The surface this nanobody covers is made mostly of β-strands, with aromatic rings and a proline exposed along them and charged side chains around the edges. It belongs to the (S)-ureidoglycine aminohydrolase cupin domain-containing protein of Candidatus Methylacidithermus pantelleriae. Every structure and binding effect described here is computed, and none has been measured.

Target sequence, which may be one domain of the protein: MYLRPREREKALKREVHLGFFFPPKEKSRYGIPMSKGVAMKIQVQSHPPKEKLEALQVDQWPIWTKEPSRFPWHYDSSETCYILEGEALVTPLGANESVRIREGDLVHFPAGLSCHWEVVRPIRKRYRLGASPAQEP

Starting nanobody (VHH): QVQLVESGGGLVQAGGSLRLSCVVSGSDLSLYVAGWYRQAPGKQRELVAAISRGGTPAYVDSVKGRFTISKDNAKKTVYLQMNSLKPEDTADYFCNLVGGYGNGGNVWGQGTQVTVSS

Structure prediction before any mutation:
């Protein structure tokens, strides 16, 4: 999550107050094995309310694009992104099923996740990197 | 231009070992997540192992405990140590680099063939 420092702190407090990306009892809609309270999991909220996107200030986040391709990735810090265009399949290493992300999805990738990306339609996304214990230097 | 050259493949008996190398030229290896993929005849190319920019390895289940990915940023080289090889490991093995935000592309090598005989 890469808002200005002051806005980042406000966004984190607001997200905790609003139940930040961890809806109770939600199973992964793509069958990724997850356990409560200790699992790293990719969280997807399709078509979040406009008010949530405004509160997060998504329109100020940097843009990343990627042509159709396949590649591994590792999240040293968490990432939240909003998919403006395209579609990808993201598979945590060791998992049997992929998580599909596409236009209109707000997605959270936890810190420490290693995964395989397959971009199936050209992706355009806004992204925000989260704070890690070491913080970005 | 970033280029990748794999080496170290060959014919080996089941139970044997090989070490693959991938030499990177034209950029700083530390900017990339590196991966090894393999492709057997008639199959899709599949990820085998990856190593993060900071050196954290990750593996698919079928190779855990047998394969080790590592790298040496100073030598611009990514390695795959393959032990306890099985005939099902027979494939063309490809090195892959992918950059972070602001860095270019998804770069592939030409591949190196590994054949494991029973």
């Amino acid at each position: 999550m890469y808002l200005r420092p002051r806005e980042r702190e406000k966004a984190l407090k607001r997200e905790v107050h609003l139940g930040f990306f961890f809806p109770p009892k939600e199973k992964s809609r793509y069958g990724i094995p997850m356990s409560k309270g200790v699992a790293m999991k990719i969280q997807v909220q399709s078509h979040p309310p406009k008010e949530k996107l405004e509160a997060l200030q998504v329109d100020q986040w940097p843009i990343w694009t990627k042509e159709p391709s396949r590649f591994p990735w590792h999240y040293d810090s968490s990432e939240t992104c909003y998919i403006l265009e395209g579609e990808a399949l993201v598979t945590p290493l060791g998992a049997n099923e992929s998580v599909r992300i596409r236009e209109g999805d707000l997605v959270h990738f936890p810190a420490g996740l290693s995964c395989h990306w397959e971009v199936v339609r050209p992706i355009r996304k806004r992204y925000r990197l989260g704070a890690s214990p070491a913080q970005e230097p | 231009q970033v280029q990748l050259v794999e080496s170290g493949g060959g014919l080996v008996q089941a139970g044997g070992s090989l070490r693959l190398s991938c030499v990177v030229s034209g950029s700083d290896l530390s900017l990339y997540v590196a991966g090894w993929y393999r492709q057997a005849p008639g199959k899709q190319r599949e990820l085998v192992a990856a190593i993060s920019r900071g050196g954290t390895p990750a593996y698919v289940d079928s190779v855990k405990g047998r394969f080790t990915i590592s790298k040496d940023n100073a030598k611009k080289t990514v390695y795959l140590q393959m032990n306890s090889l099985k005939p099902e490991d027979t494939a063309d093995y490809f090195c892959n680099l992918v950059g972070g935000y602001g860095n270019g592309g998804n770069v592939w090598g030409q591949g190196t063939q590994v054949t494991v005989s029973s």

Residues are numbered sequentially along each chain, without an antibody numbering scheme. In the starting model, the middle of the interface is the target strand running from Arg70 to His74. The binder's Val33, Ala50 and Val98 rest against it, along with framework residues Tyr37 and Leu47, while Tyr37, Arg45 and Asn106 form hydrogen bonds involving its backbone. The binder's CDR2 reaches the target's Asp76 and Leu93, and CDR3 extends toward the target's Trp64 and Tyr127.

Each design carries a swap in the nanobody and is compared with the parent, the best design up to that point. At the outset, the parent is the starting sequence.

With p.Ala58Ser, in CDR2, predicted affinity falls. The parent's alanine sets its methyl group against the target's Leu93. Serine only grazes Leu93 and nearby Ser114, and the binder settles in a somewhat different position. The likely reason is that a hydroxyl gives up some of its contact with water here, and a leucine side chain offers no hydrogen bond in return.

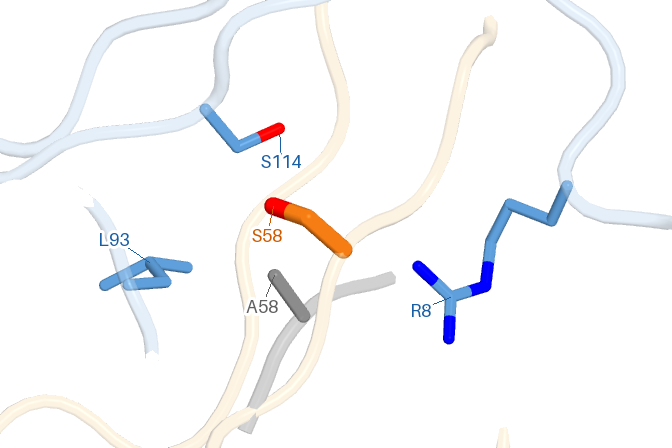
The p.Ala58Ser swap with the target's Leu93, Ser114 and Arg8, showing the old side chain in gray, the new one in orange and target residues in blue. These views use one predicted model apiece and draw its polar contacts as dashes; only those that persist from model to model count as bonds in the text.

The design carrying p.Asn96Ala ranks far lower. The binder's Asn96, at the base of CDR3, makes only slight contact with the target's Phe71 and Pro72, yet with alanine in its place the complex cannot be modelled with confidence. Such light contact does not explain so large a loss. The asparagine's amide may help hold CDR3 in shape, which a methyl group could not do in the same way.

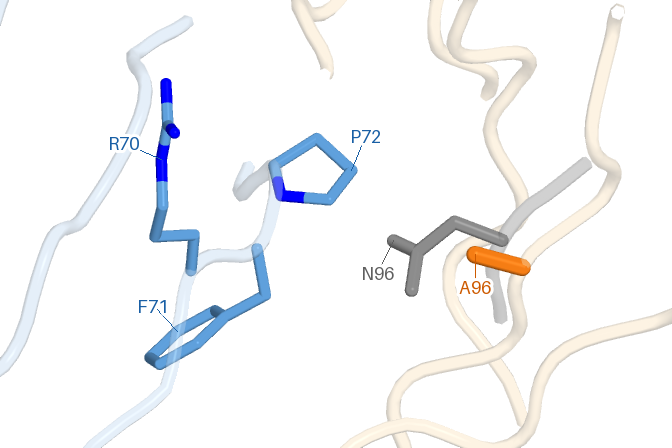
Position 96 in p.Asn96Ala, beside the target's Arg70, Phe71 and Pro72.

Predicted affinity drops steeply with p.Gly35Pro, at the end of CDR1. The glycine just brushes the target's Pro72, and the proline variant has no reliable binding geometry. Proline restricts the backbone and lacks the amide hydrogen used in β-sheet pairing, so it may distort the part of the nanobody that presents Val33 and Tyr37 to the target.

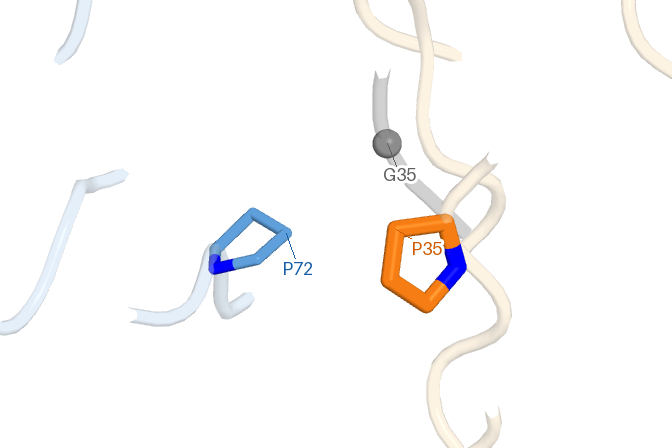
The p.Gly35Pro swap and the target's Pro72.

In CDR2, p.Arg53Phe ranks far below the parent. The binder's arginine does two jobs, lying against the target's Trp73 and forming a salt bridge with Asp76. With phenylalanine, no dependable complex emerges. An aromatic ring could in principle stack with tryptophan, but it has neither the charge to pair with aspartate nor arginine's flexible reach.

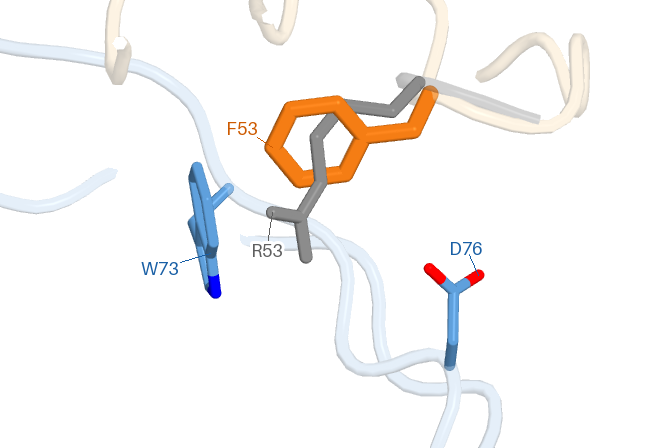
The p.Arg53Phe variant laid onto the parent's pose, with the target's Trp73 and Asp76.

The swap p.Ala58Asp brings a large fall in predicted affinity. The binder's methyl contact with the target's Leu93 is traded for a carboxylate, and the placement of the nanobody becomes uncertain. This fits the serine result: a polar group seems unwelcome beside this leucine, and a charged one, which is costlier to strip of water, more so.

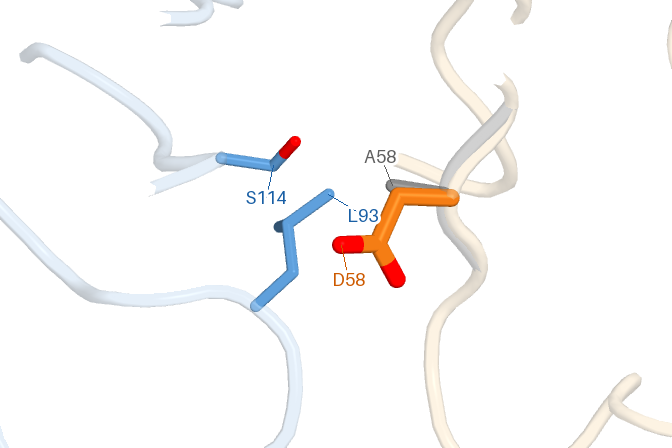
The p.Ala58Asp variant superimposed on the parent's pose, near the target's Leu93 and Ser114.

With p.Ala50Ile, at the start of CDR2, the design ranks lower. The binder's alanine touches the target's Pro72, and isoleucine keeps that contact while also reaching Leu93 and Ser114. Touching more of the target is therefore no guarantee of a better design. The contacts alone do not account for the decline, though a bulky, branched side chain may crowd a space that alanine already fills adequately.

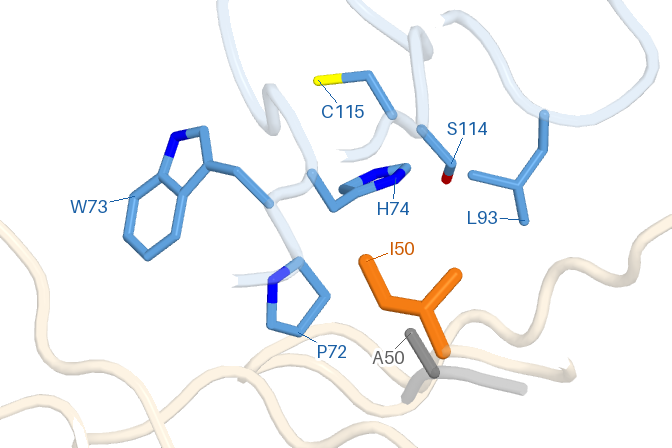
The p.Ala50Ile swap among the target's Pro72, Trp73, His74, Leu93, Ser114 and Cys115.

Predicted affinity rises with p.Gly54Arg, in CDR2. The glycine has no consistent contact with the target, whereas the arginine lies against the target's Asp76, and the binder adjusts its position. The model shows no salt bridge from the new side chain, but extra contact and a positive charge near an acidic loop residue are plausible sources of the gain. This design becomes the parent, and Arg54 is carried forward.

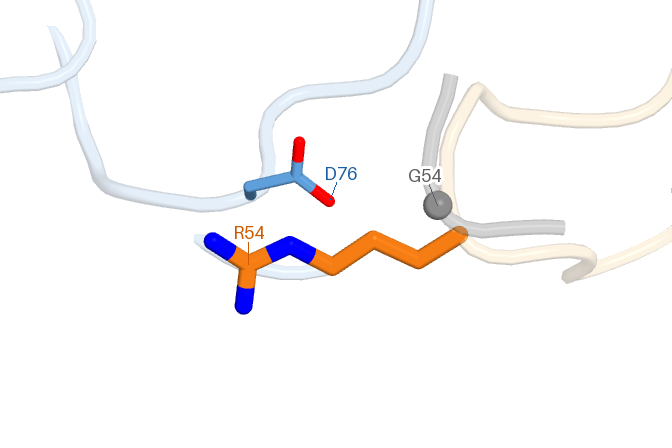
The p.Gly54Arg swap next to the target's Asp76.

On that background, p.Tyr101Ser in CDR3 ranks far lower. In this parent, the binder's tyrosine rests against the target's Trp64 and Tyr127, which serine can only skim. The nanobody moves, and its Gly104 backbone finds a hydrogen bond to the target's Lys66. Meanwhile its Tyr37 loses both the hydrogen bond to the backbone of the target's Phe71 and its packing against His116. The ring at position 101 appears to steady the whole arrangement, since its removal is felt in the framework.

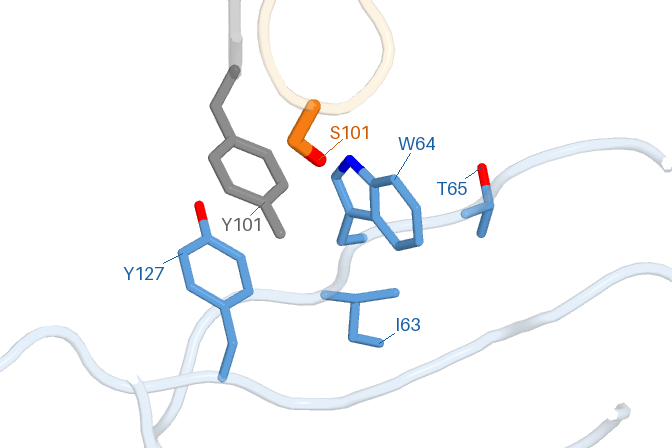
The p.Tyr101Ser swap, with the parent laid onto the new pose, beside the target's Ile63, Trp64, Thr65 and Tyr127.

For p.Asn96Asp, predicted affinity falls sharply. Where the binder's asparagine lightly touches the target's Phe71 and Pro72, aspartate forms a salt bridge with Lys66. The nanobody is repositioned, with the backbone of its Gly102 and Gly104 bonding to the target's Thr65 and that of Gly105 to Lys66. The cost comes in the middle of the interface: the binder's Val33 leaves Pro72, and its Tyr37 and Arg45 lose their hydrogen bonds to Phe71 and Arg70. The new polar contacts apparently cannot make up for these. Together with the alanine result, this suggests that the neutral amide helps maintain the original arrangement.

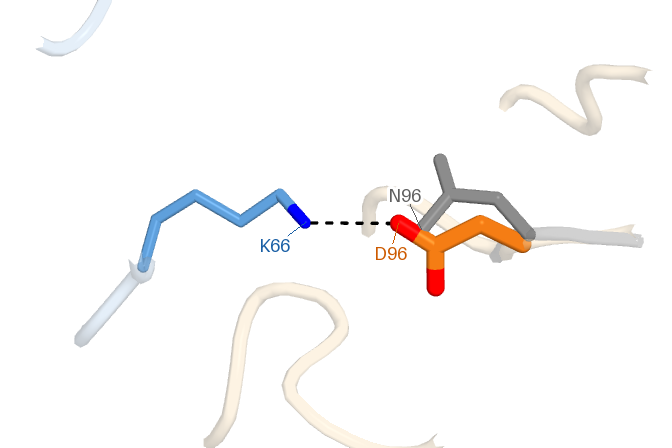
The p.Asn96Asp swap and the target's Lys66, with the parent superimposed on the new pose.

A large drop in rank follows p.Ser52Gln, in CDR2. The binder's serine fits against the target's His74, and the glutamine variant gives no trustworthy model of the complex. Both side chains are polar and uncharged, so size is the more likely problem. There may be too little room for glutamine between CDR2 and the histidine.

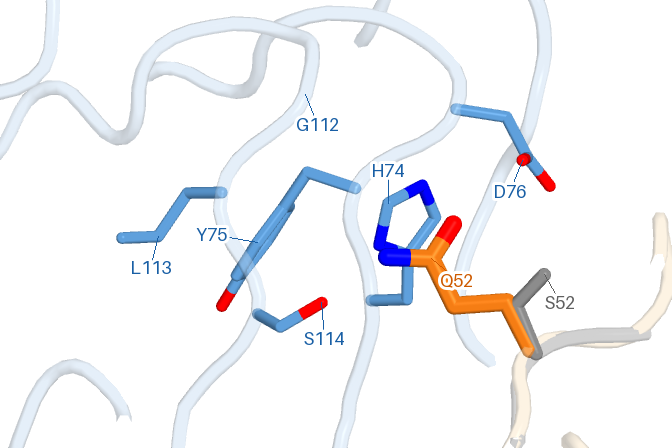
The p.Ser52Gln variant placed on the parent's pose, with the target's His74, Tyr75, Asp76, Gly112, Leu113 and Ser114.

The design with p.Arg53Thr ranks far lower than the parent. Threonine keeps neither the arginine's contact with the target's Trp73 nor its salt bridge to Asp76. The binder shifts and its neighboring Arg54 takes over the salt bridge, but that does not rescue the design. Charge pairing with Asp76 thus seems to be only part of what Arg53 supplies. Considering phenylalanine as well, the position appears to favor a long, positively charged side chain that can lie along the tryptophan.

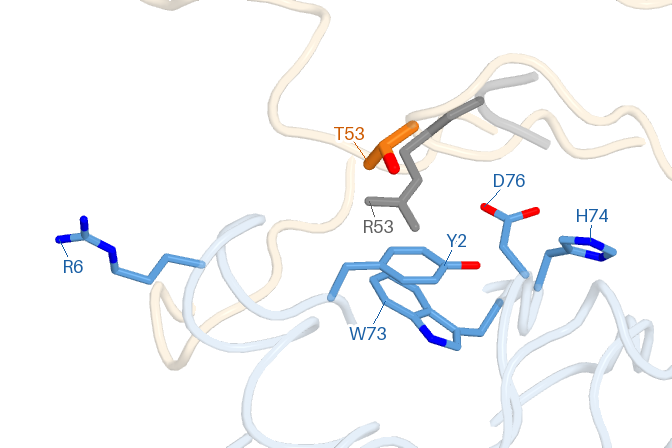
The p.Arg53Thr swap with the target's Trp73, His74 and Asp76, as well as Tyr2 and Arg6.

With p.Ala34Tyr, in CDR1, predicted affinity is much reduced. The binder's alanine has only marginal contact with the target's Pro72, and the tyrosine variant cannot be placed on the target with any certainty. This side chain usually points into the core of a nanobody, so a large ring may disturb the binder's own packing and, through it, the binding surface.

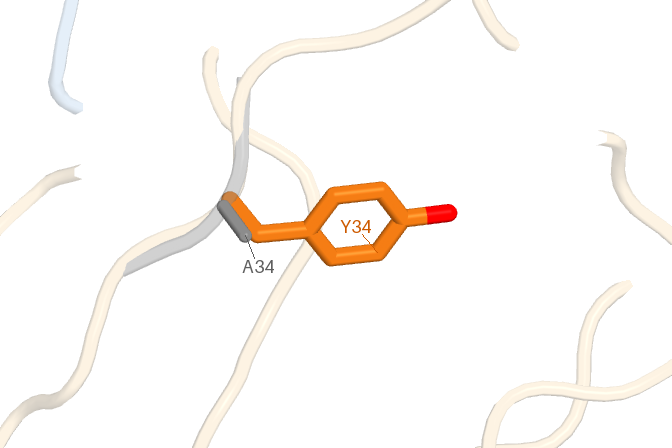
The p.Ala34Tyr variant laid onto the parent's pose, with no target residue close enough to be drawn.

The CDR3 swap p.Gly102Asp ranks higher. Neither glycine nor aspartate keeps up a contact with the target, so no direct interaction explains the gain. Replacing a glycine may limit the motion of this glycine-rich loop and help position the adjacent Tyr101. Consistent with that idea, the tyrosine in this design again hydrogen-bonds to the target's Glu79 and Lys125, as it does in the starting model, and also reaches Leu129. The design becomes the parent, carrying both Arg54 and Asp102.

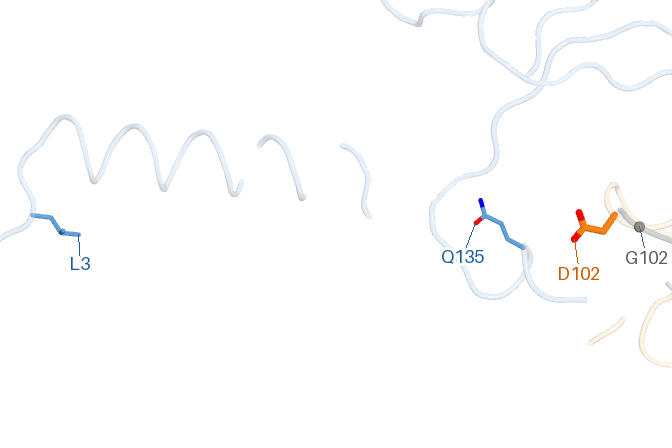
The p.Gly102Asp swap, shown with the target's Leu3 and Gln135.

Applied to this parent, p.Ala58Ser lowers predicted affinity by a wide margin. As before, the binder's snug methyl contact with the target's Leu93 gives way to a glancing one with Leu93 and Ser114. The loss is larger than on the starting sequence, for reasons these contacts do not reveal. The direction is the same on both backgrounds, which strengthens the case for a nonpolar side chain here.

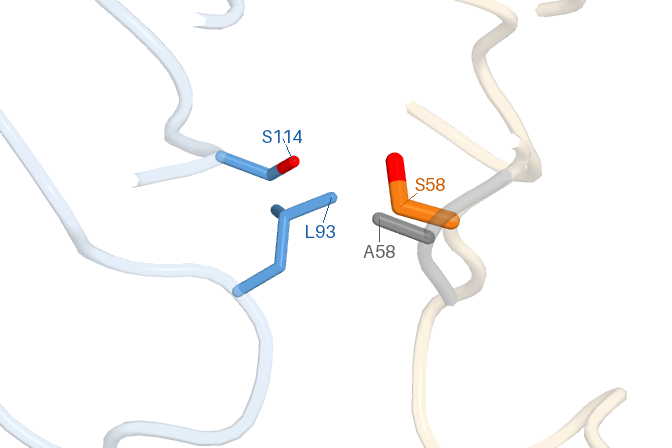
The p.Ala58Ser swap in the parent bearing Arg54 and Asp102, near the target's Leu93 and Ser114.

On the same parent, p.Tyr101Ser ranks far lower. The binder's tyrosine now nestles among the target's Trp64, Glu79, Lys125, Tyr127 and Leu129, with hydrogen bonds to Glu79 and Lys125. Serine has no lasting contact with any of them. It has a hydroxyl too, but presumably holds it much too close to the backbone to reach those partners, and it leaves the ring's space empty.

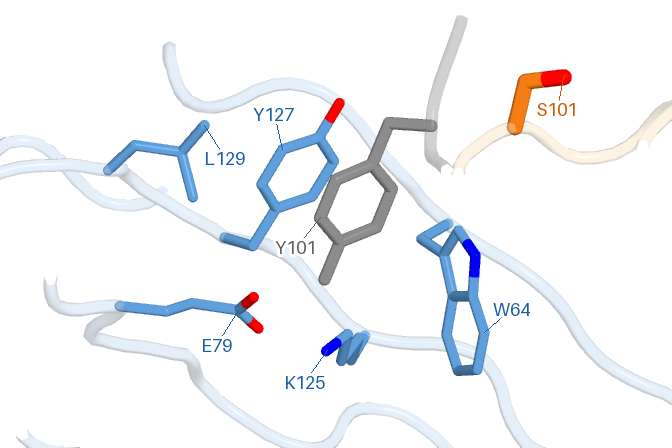
The p.Tyr101Ser swap with the target's Trp64, Glu79, Lys125, Tyr127 and Leu129.

Predicted affinity falls a long way with p.Tyr101Phe. The swap keeps the binder's ring and removes only the hydroxyl, the group suited to bonding with the target's Glu79 and Lys125, yet the modelled complex is no longer reliable. Serine and phenylalanine each preserve one feature of tyrosine, and neither suffices. This partly aromatic, partly charged patch seems to call for a ring with a polar tip.

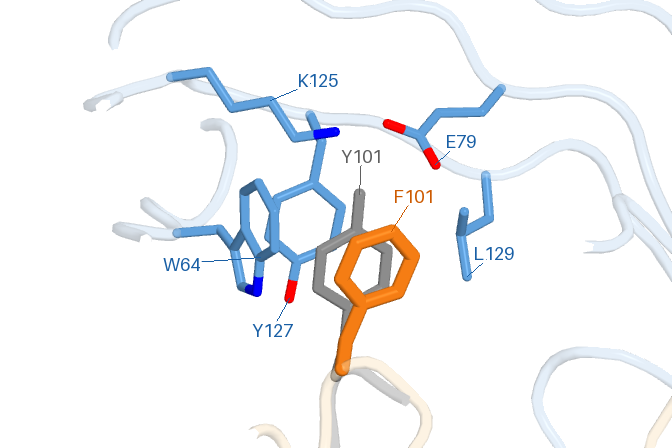
The p.Tyr101Phe variant overlaid on the parent's pose, among the target's Trp64, Glu79, Lys125, Tyr127 and Leu129.

With p.Gly100Ile, also in CDR3, the design ranks far lower. The binder's glycine only brushes the target's Trp73. Isoleucine presses against Trp73 and Arg8, and its backbone hydrogen-bonds to Arg8, while the binder's Gly104 gains a bond to Lys66. However, the nanobody is displaced, separating its Arg53 from Trp73, its Ala58 from Leu93 and its Tyr101 from Trp64. Glycine's small size or backbone freedom probably lets CDR2 and CDR3 sit on the target together.

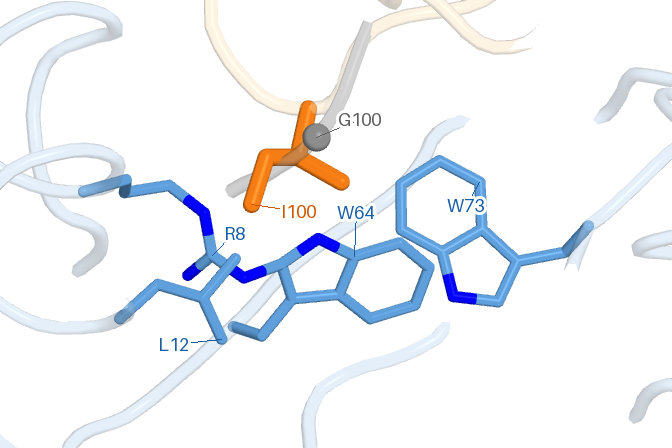
The p.Gly100Ile swap, with the parent laid onto the new pose, and the target's Arg8, Leu12, Trp64 and Trp73.

The best design overall is p.Gly54Arg + p.Gly102Asp, which ranks far higher than the starting nanobody and has a confidently predicted interface. Each swap improved on its parent when introduced. In the final model, the binder's Arg54 lies against the target's Asp76, while Arg53 stays on Trp73 but no longer shows its salt bridge.

Final nanobody: QVQLVESGGGLVQAGGSLRLSCVVSGSDLSLYVAGWYRQAPGKQRELVAAISRRGTPAYVDSVKGRFTISKDNAKKTVYLQMNSLKPEDTADYFCNLVGGYDNGGNVWGQGTQVTVSS

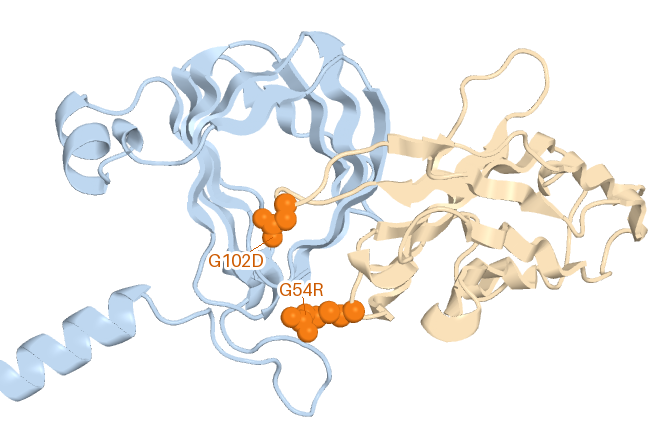
The whole final complex, with the target in pale blue, the binder in pale orange and the side chains that differ from the start as orange spheres.

For this target, the predictions favor a binder that stays closely seated on the strand from Arg70 to His74. The binder's Val33, Leu47 and Val98 supply nonpolar packing there, and Tyr37, Arg45 and Asn106 supply hydrogen bonds, although none of these was varied. Among the binder positions tested, 101 is best served by tyrosine, with its ring against the target's Trp64 and Tyr127 and its hydroxyl toward Glu79 and Lys125. Arginines are favored at 53 and 54, facing the target's Trp73 and Asp76, and a small nonpolar side chain at 58, facing Leu93. Asparagine is preferred at 96 and aspartate over glycine at 102, probably for indirect reasons.

The models disfavor added bulk at binder positions 34, 50, 52 and 100, proline at 35, and polar or charged groups at 58. They also disfavor new contacts with the target's Lys66 or Arg8 when these come at the expense of the established interface. Both predicted gains come from replacing a loop glycine that had no regular contact with the target, leaving the closely fitted center intact.